Redesigning a nanobody against the bleomycin resistance protein

The target is the bleomycin resistance protein from Actinomycetes: MAGRLANRPSITPIFPVHDMPAVRDFWTRAGLRVEEYSPEYAFVMFGDAEVLHLDLAPGLEPERNAAACYIHIADPREWHRRWKEQGLPVSDVVVEPWGMVEFSVRDPSGNLIRMGRND

The starting nanobody, numbered sequentially along its chain, is: QVQLQESGGGLVQAGGSLRLSCAASGSDFSIAYMGWYRQAPGKEREFVATITAIGITYYADSVKGRFTISRDNAKNTVYLQMNSLKPEDTAVYYCAVRYPPPNRNSPELKYWGQGTQVTVSS

Here is the predicted structure of the unmutated complex.
């Protein structure tokens, strides 16, 4: 059981950030804990789970940042509501013809976060 | 044991050029980030440039357009081509190698060279 679970792939995105304090503040307003590992590296946590990593990239231009991830979540509308109330620049919730319910947001360093489920 | 040896520093007039080299040994550097930092007298050490394992480069705003970082993976060597040097570029330049951690419990793997002096006179 444990060996079969340990032999299962998992993925943690590594986002480049040009402004670590700004992105830390973004994730704190998003309701997640940011753990500093070093001046150049941090972890975005949900409970004990490492949701993603933040890697300092001084000189990164946010509008040219192509990094992205998709976060699968059971209730994207609830997360959208919470993030919008906290002033995060979330998109409108979109319902796709094939059943996906999703929204998106960019952090201050231009990393694209899409959140959704296949409904 | 990781060892980093810088070379190529020296005295140069403003507007001149220098090329720094840093030879790395003692480990596998295939996933390592390699970079350069500098420290002027009385100042904190500051970031200059980094090159990722796959060749993506980042630069401090103060050196963009003037400095170029590159690496030769066959020689485990990172280079810094410094053009259009200014007196403000005077510093000890340090080679750095770091490995992004796989998780929050991993020990930090970051290594420094001994530094090489760059002096830019007006």
């Amino acid at each position: 059981m444990a060996g079969r679970l340990a032999n299962r792939p998992s993925i943690t995105p590594i986002f480049p950030v040009h402004d670590m304090p700004a992105v830390r503040d973004f994730w704190t307003r998003a309701g997640l804990r940011v753990e500093e590992y070093s001046p150049e590296y941090a972890f975005v946590m949900f409970g004990d789970a490492e949701v993603l990593h933040l890697d300092l990239a001084p000189g990164l231009e946010p509008e040219r940042n192509a990094a992205a991830c998709y976060i699968h979540i059971a209730d994207p509308r609830e997360w959208h509501r919470r993030w919008k109330e906290q002033g995060l620049p979330v998109s409108d919730v979109v319902v796709e013809p094939w059943g996906m319910v999703e929204f998106s947001v960019r952090d201050p360093s231009g990393n694209l976060i899409r959140m959704g489920r296949n409904d | 044991q990781v060892q980093l040896q810088e070379s190529g520093g020296g005295l140069v007039q403003a507007g001149g050029s220098l090329r720094l080299s840093c030879a790395a040994s003692g480990s596998d550097f295939s996933i390592a980030y390699m970079g350069w930092y500098r420290q002027a007298p009385g100042k904190e050490r500051e970031f200059v440039a980094t090159i990722t394992a796959i060749g993506i480069t980042y630069y401090a705003d103060s050196v963009k357009g003037r400095f170029t970082i590159s690496r030769d993976n066959a020689k485990n060597t990172v280079y810094l081509q410094m053009n259009s040097l200014k007196p403000e570029d005077t510093a000890v330049y340090y080679c750095a190698v770091r490995y992004p951690p796989p998780n929050r419990n991993s020990p930090e793997l970051k290594y420094w060279g001994q530094g090489t002096q760059v002096t830019v006179s007006s």

All structures here are computer models, and all effects on binding are predicted from them rather than measured.

The binder's Arg104, in CDR3, forms a salt bridge with the target's Glu35, rests against Phe43 and Met45, makes a backbone hydrogen bond to Glu50, and lies near the like-charged Arg33. Does Arg104→Tyr weaken binding?

Prediction: Yes, it does, so the starting design remains the reference, the best design so far. The variant has no reliable bound pose to inspect, but tyrosine cannot form the salt bridge, which may be the cause.

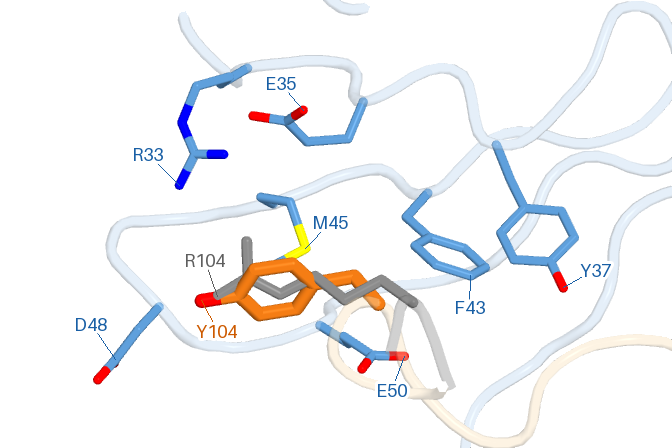
Arg104→Tyr near the target's Glu35, Phe43 and Met45, with the old side chain gray, the new one orange and target residues blue. In every panel, a dashed line is a polar contact in that particular model; the text follows the consensus of the predictions, so the two can differ.

Would Arg104→Pro, at the same position beside the target's Glu35 and Glu50, be preferred over the reference?

Prediction: No, the reference binds better. Again the model cannot place the binder with confidence. Proline lacks arginine's charge and reach, and it also constrains the backbone.

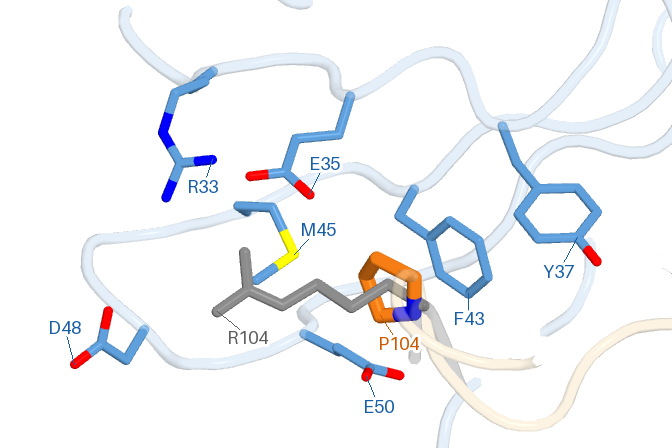
Arg104→Pro with the target's Glu35, Phe43, Met45 and Glu50.

The binder's neighboring Asn103 only grazes the target's Tyr37, Phe43 and Glu50. Does Asn103→Met hurt binding?

Prediction: Yes, it hurts, and the pose becomes uncertain. Such light contacts do not explain the loss; perhaps asparagine helps shape CDR3.

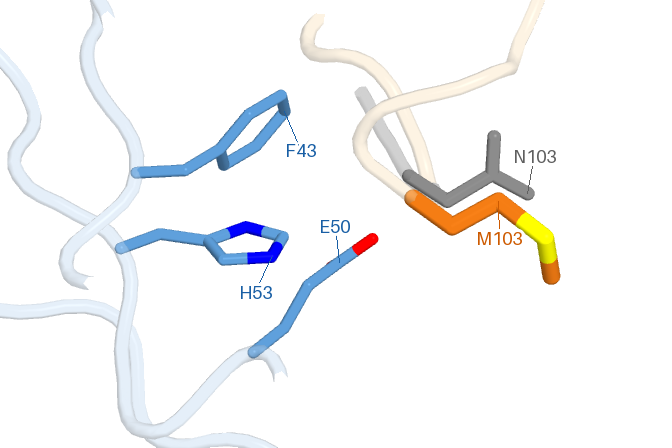
Asn103→Met with the target's Phe43, Glu50 and His53.

Also in CDR3, Pro101 nestles against the target's aromatic strand residues Tyr37, Tyr41 and Phe43. Does Pro101→Gly damage binding?

Prediction: It does; binding suffers, and no dependable pose emerges. Glycine probably gives up both the ring that fits these aromatics and the stiffness that holds the loop in place.

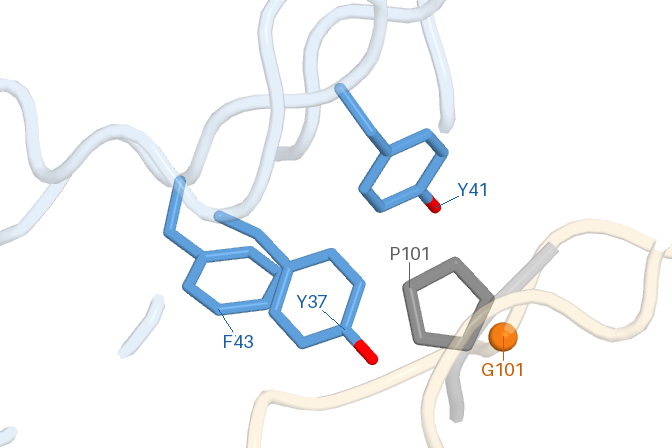
Pro101→Gly with the target's Tyr37, Tyr41 and Phe43.

Arg104→Glu reverses the charge of the binder residue that pairs with the target's Glu35. Should this variant be considered a downgrade?

Prediction: Yes, a downgrade. Its placement is too uncertain to read contacts from, but a negative charge would plausibly be repelled by the target's Glu35, Asp48 and Glu50.

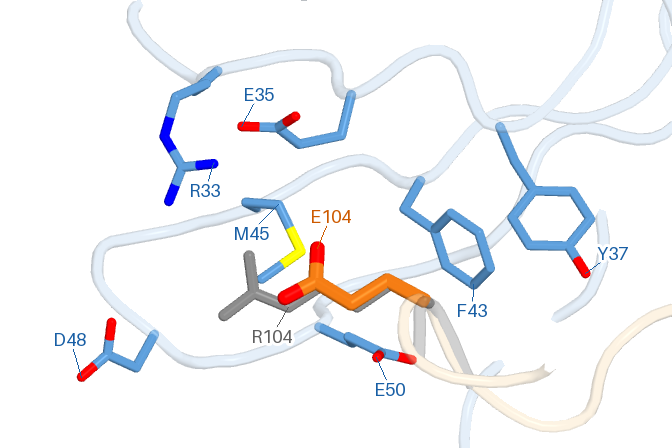
Arg104→Glu with the target's Arg33, Glu35, Asp48 and Glu50.

The binder's Pro100, in CDR3, leans on the target's Tyr41. Should we expect Pro100→Gln to boost binding?

Prediction: Yes, a boost is likely, and this variant becomes the reference. Glutamine keeps the Tyr41 contact and adds a hydrogen bond to Asp55, on a target strand. The gain probably comes from a side chain that can lie along a ring while its amide reaches an acid.

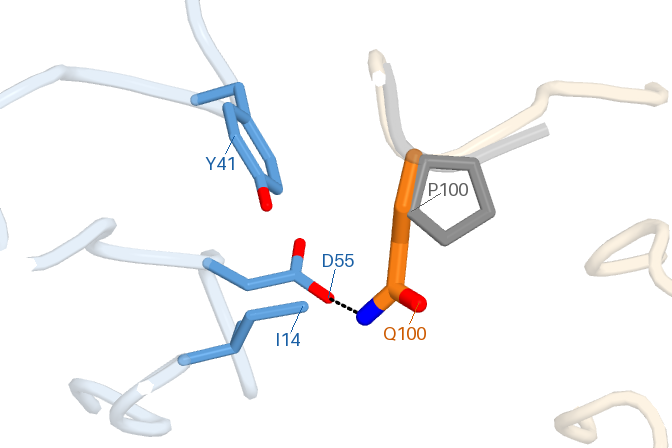
Pro100→Gln with the target's Ile14, Tyr41 and Asp55.

Further along CDR3, Glu108 touches the target's Tyr37, makes a backbone hydrogen bond to it, and sits near the like-charged Glu40. Does Glu108→Val weaken binding?

Prediction: No, binding looks unaffected, and the reference stays. Valine keeps both interactions with Tyr37. Removing the like charge brings no evident benefit, suggesting that any repulsion is mild.

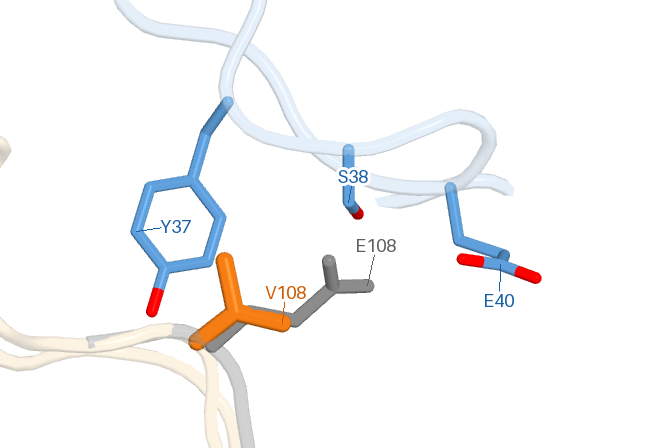
Glu108→Val with the target's Tyr37, Ser38 and Glu40.

Would Pro101→Phe, which offers an aromatic ring where the binder's proline meets the target's Tyr37, Tyr41 and Phe43, be preferred over the reference?

Prediction: No, the reference binds far better. The binder shifts, leaving Phe101 against the target's Ile14 and Tyr41 while its own Pro102 takes over the aromatic cluster. The binder's Tyr33 loses its hydrogen bond to Asp55, Arg98 leaves Glu40, and Gln100 leaves Tyr41. Phenylalanine seems too bulky for proline's place.

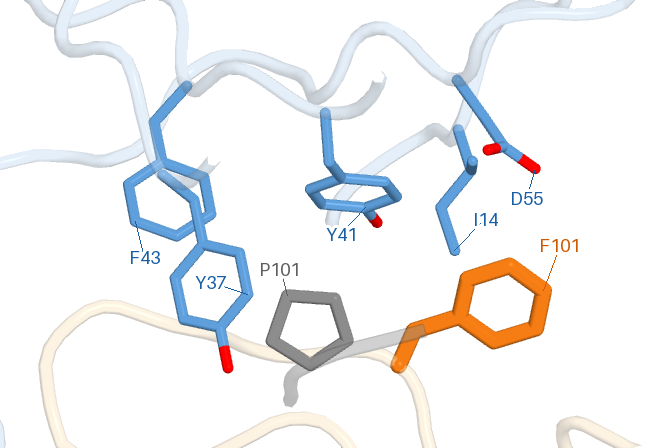
Pro101→Phe with the target's Ile14, Tyr37, Tyr41, Phe43 and Asp55.

The binder's Arg98, early in CDR3, forms a salt bridge with the target's Asp55 and lies against Glu40. Does Arg98→Ile hurt binding?

Prediction: Yes, it hurts badly, and the model settles on no trustworthy pose. A shorter, hydrophobic side chain cannot pair with either acid, so the missing positive charge is a likely cause.

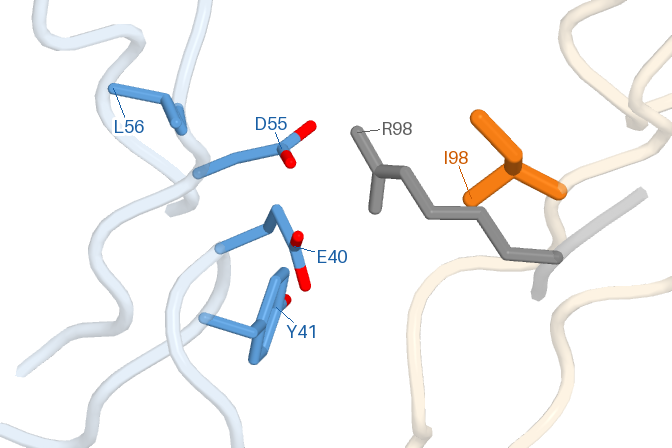
Arg98→Ile with the target's Glu40, Tyr41, Asp55 and Leu56.

In CDR2, Tyr59 just brushes the target's loop residues Pro58 and Gly59. Does Tyr59→Phe damage binding?

Prediction: It doesn't; binding is stable, and the reference is kept. Phenylalanine still skims Pro58, so the hydroxyl appears dispensable at this edge of the interface.

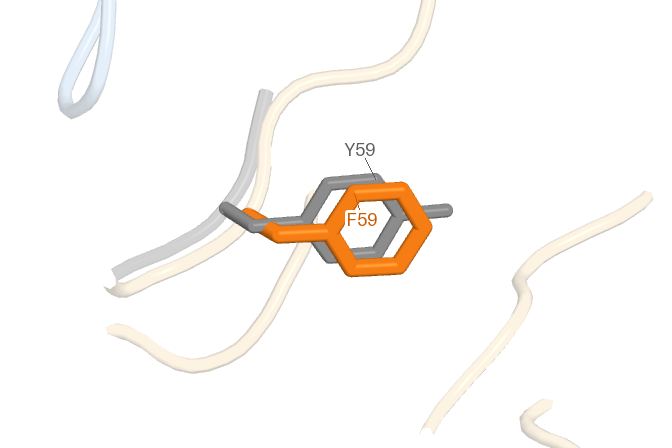
Tyr59→Phe, with no target residue close enough to be drawn.

In the current reference, the binder's Arg104 forms salt bridges with both Glu35 and Asp48 of the target and lies against Phe43, Met45 and Glu50. Is Arg104→Gln a downgrade?

Prediction: Yes, it is a step down. Glutamine retains the contacts with Phe43 and Met45 and the backbone hydrogen bond to Glu50, but the salt bridges vanish. The binder's Arg98 and Glu108 also draw away from Glu40. Packing without the charge appears insufficient.

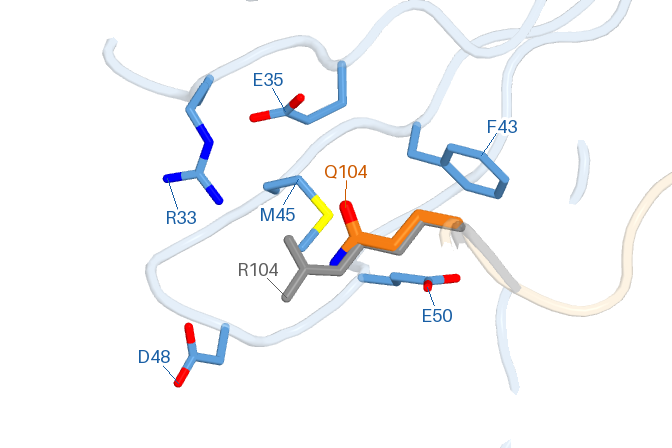
Arg104→Gln with the target's Glu35, Phe43, Met45, Asp48 and Glu50.

Should we expect a boost from Arg104→Ser, which puts a small polar side chain where the binder's arginine reaches the target's Glu35 and Asp48?

Prediction: No, expect a decline. Serine keeps Phe43 and the backbone bond to Glu50, and adds a further hydrogen bond to that glutamate. This apparently cannot repay the lost salt bridges and Met45 contact. The binder's Arg98 again slips off Glu40.

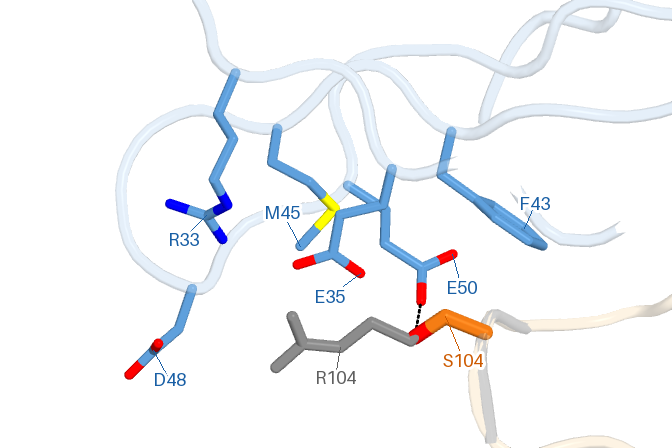
Arg104→Ser with the target's Glu35, Phe43, Met45, Asp48 and Glu50.

In CDR1, the binder's Tyr33 hydrogen-bonds to the target's Asp55. Does Tyr33→Arg weaken binding?

Prediction: No, it strengthens it, and the variant becomes the reference, carrying Gln100 with it. The new arginine forms a salt bridge with Asp55 and a hydrogen bond to the backbone of the target's Leu56. Elsewhere, the binder's Ile56 gains contact with Gly59 and Leu60, and Arg98 now meets Glu40 through a salt bridge, while Phe47 leaves Pro58 and Tyr58 leaves Ala57. Better charge pairing is the likely benefit, though the rearranged packing may contribute.

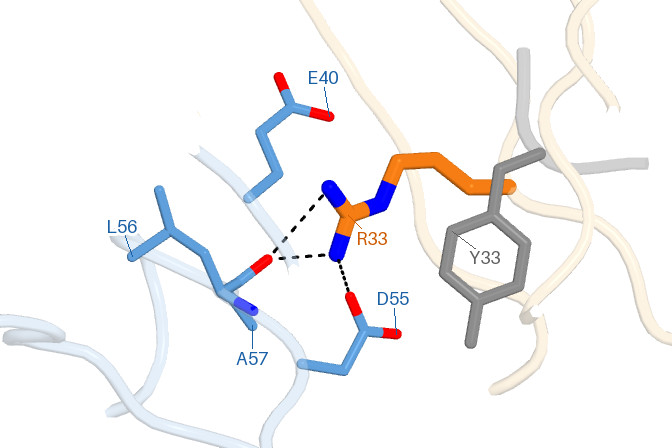
Tyr33→Arg with the target's Glu40, Asp55, Leu56 and Ala57.

In this new reference, the binder's Arg104 still pairs with the target's Glu35 and contacts Phe43, Met45 and Glu50. Would Arg104→Pro be preferred in this setting?

Prediction: No, the reference binds better. This time there is a pose to examine: proline touches Glu35 and Phe43, without the salt bridge or the backbone bond to Glu50. Farther off, the binder's Ile56 loses Gly59 and Leu60, Tyr58 trades Pro58 for Ala57 and Leu60, and Phe47 regains Pro58. Loss of the long, positive side chain is the common thread among replacements at 104, and the likeliest explanation.

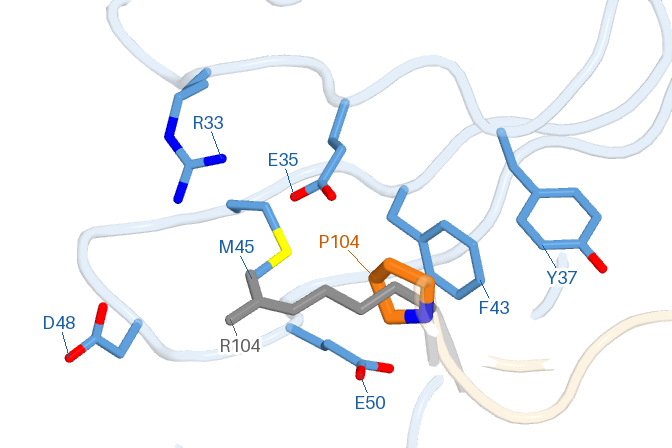
Arg104→Pro with the target's Glu35, Phe43, Met45 and Glu50.

The binder's Tyr58, in CDR2, rests on the target's Pro58. Does Tyr58→Trp hurt binding?

Prediction: No, it helps, and Trp58 joins Arg33 and Gln100 in the binder that now serves as the reference. Tryptophan spans the target's Ala57, Pro58 and Gly59. Its broader ring probably covers more of this loop, whose small residues leave room for a flat surface to approach.

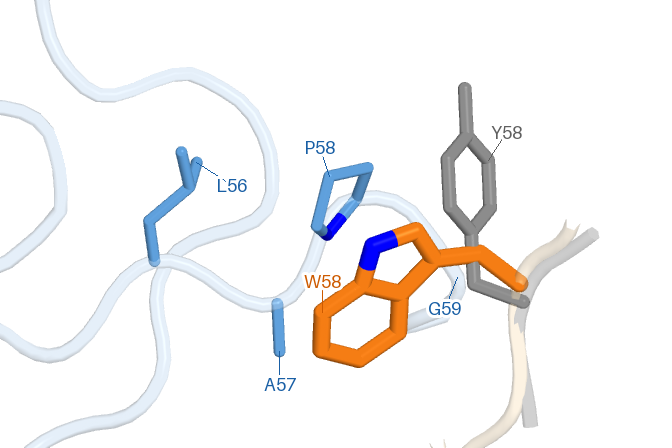
Tyr58→Trp with the target's Leu56, Ala57, Pro58 and Gly59.

The binder's Gln100 now touches the target's Ile14 and Tyr41 and hydrogen-bonds to Asp55. Does Gln100→Pro, restoring the original residue, damage binding?

Prediction: It does; binding suffers, so glutamine stays. Proline keeps only Tyr41, and a new hydrogen bond from the binder's Arg104 to the backbone of the target's Asp48 does not appear to compensate. This supports the idea that glutamine's reach to Asp55 matters.

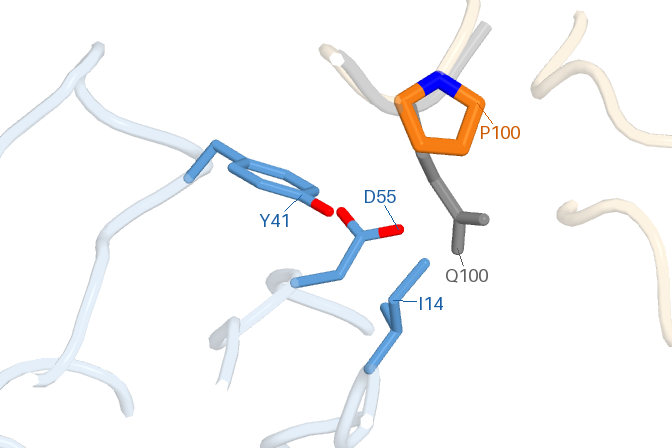
Gln100→Pro with the target's Ile14, Tyr41 and Asp55.

Pro107, in CDR3, makes a backbone hydrogen bond to the target's Tyr37. Should Pro107→Asp be considered a downgrade?

Prediction: No, it is essentially a lateral move and is not carried forward. Aspartate preserves the bond, as one might expect of an interaction that uses the main chain.

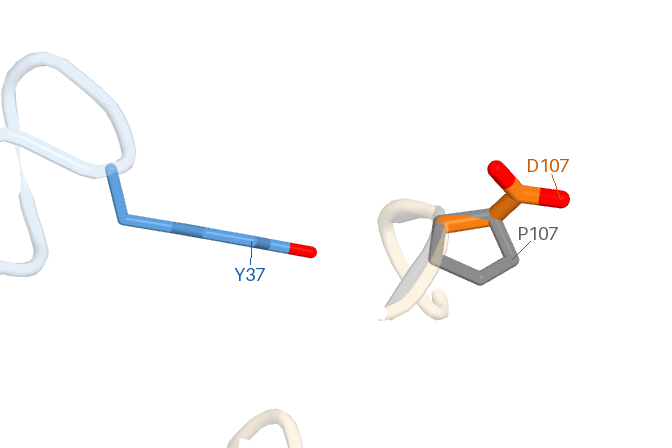
Pro107→Asp with the target's Tyr37.

Arginine often stacks against aromatic rings, and the binder's Pro101 sits among the target's Tyr37, Tyr41 and Phe43. Should we expect Pro101→Arg to boost binding?

Prediction: No, expect a steep decline. Arginine touches the same residues, so the contacts alone do not explain it. Together with the glycine and phenylalanine variants, this suggests that proline's compact shape and rigidity are what count.

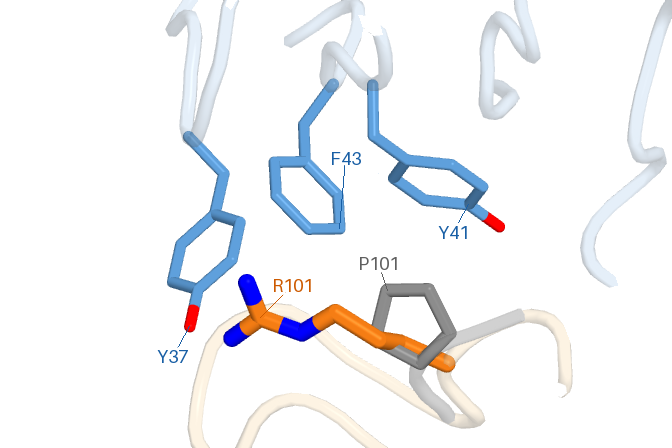
Pro101→Arg with the target's Tyr37, Tyr41 and Phe43.

The best design overall carries Tyr33→Arg/Tyr58→Trp/Pro100→Gln. It has a confidently modelled interface and is predicted to bind far better than the start. Its sequence is: QVQLQESGGGLVQAGGSLRLSCAASGSDFSIARMGWYRQAPGKEREFVATITAIGITWYADSVKGRFTISRDNAKNTVYLQMNSLKPEDTAVYYCAVRYQPPNRNSPELKYWGQGTQVTVSS

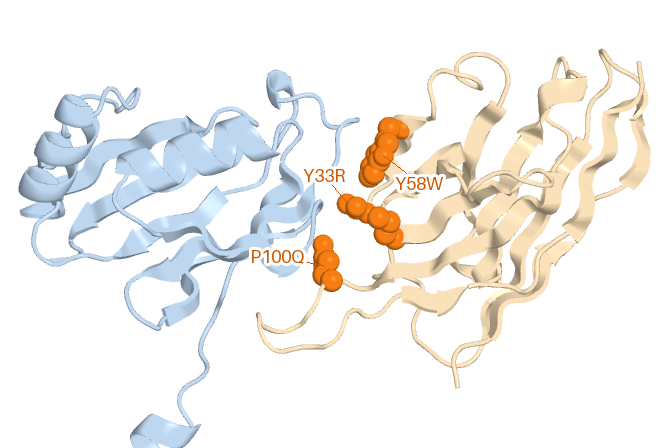
The whole final complex, with the target pale blue, the binder pale orange and the side chains that differ from the start as orange spheres.

The predictions favor a binder that meets this target's acids with long, positive or hydrogen-bonding side chains. The target's Asp55 is a hub, served by arginines at binder positions 33 and 98 and glutamine at 100. The patch around the target's Glu35, Phe43, Met45 and Glu50 calls for arginine at 104, which supplies both charge and packing.

The target's Tyr37, Tyr41 and Phe43 are best matched by a compact, rigid proline at binder position 101. Its loop from Ala57 to Leu60 suits a broad tryptophan at 58, with the binder's Ile56 alongside. Binder positions 106 to 108 hold the target's Tyr37 through backbone hydrogen bonds, and the replacements tried at 107 and 108 are tolerated, as is phenylalanine at the peripheral position 59.

The predictions argue against removing the positive charge at binder positions 98 or 104, exchanging Pro101 for something smaller or larger, returning to proline at 100, and putting methionine in place of Asn103, however slight that asparagine's contacts look.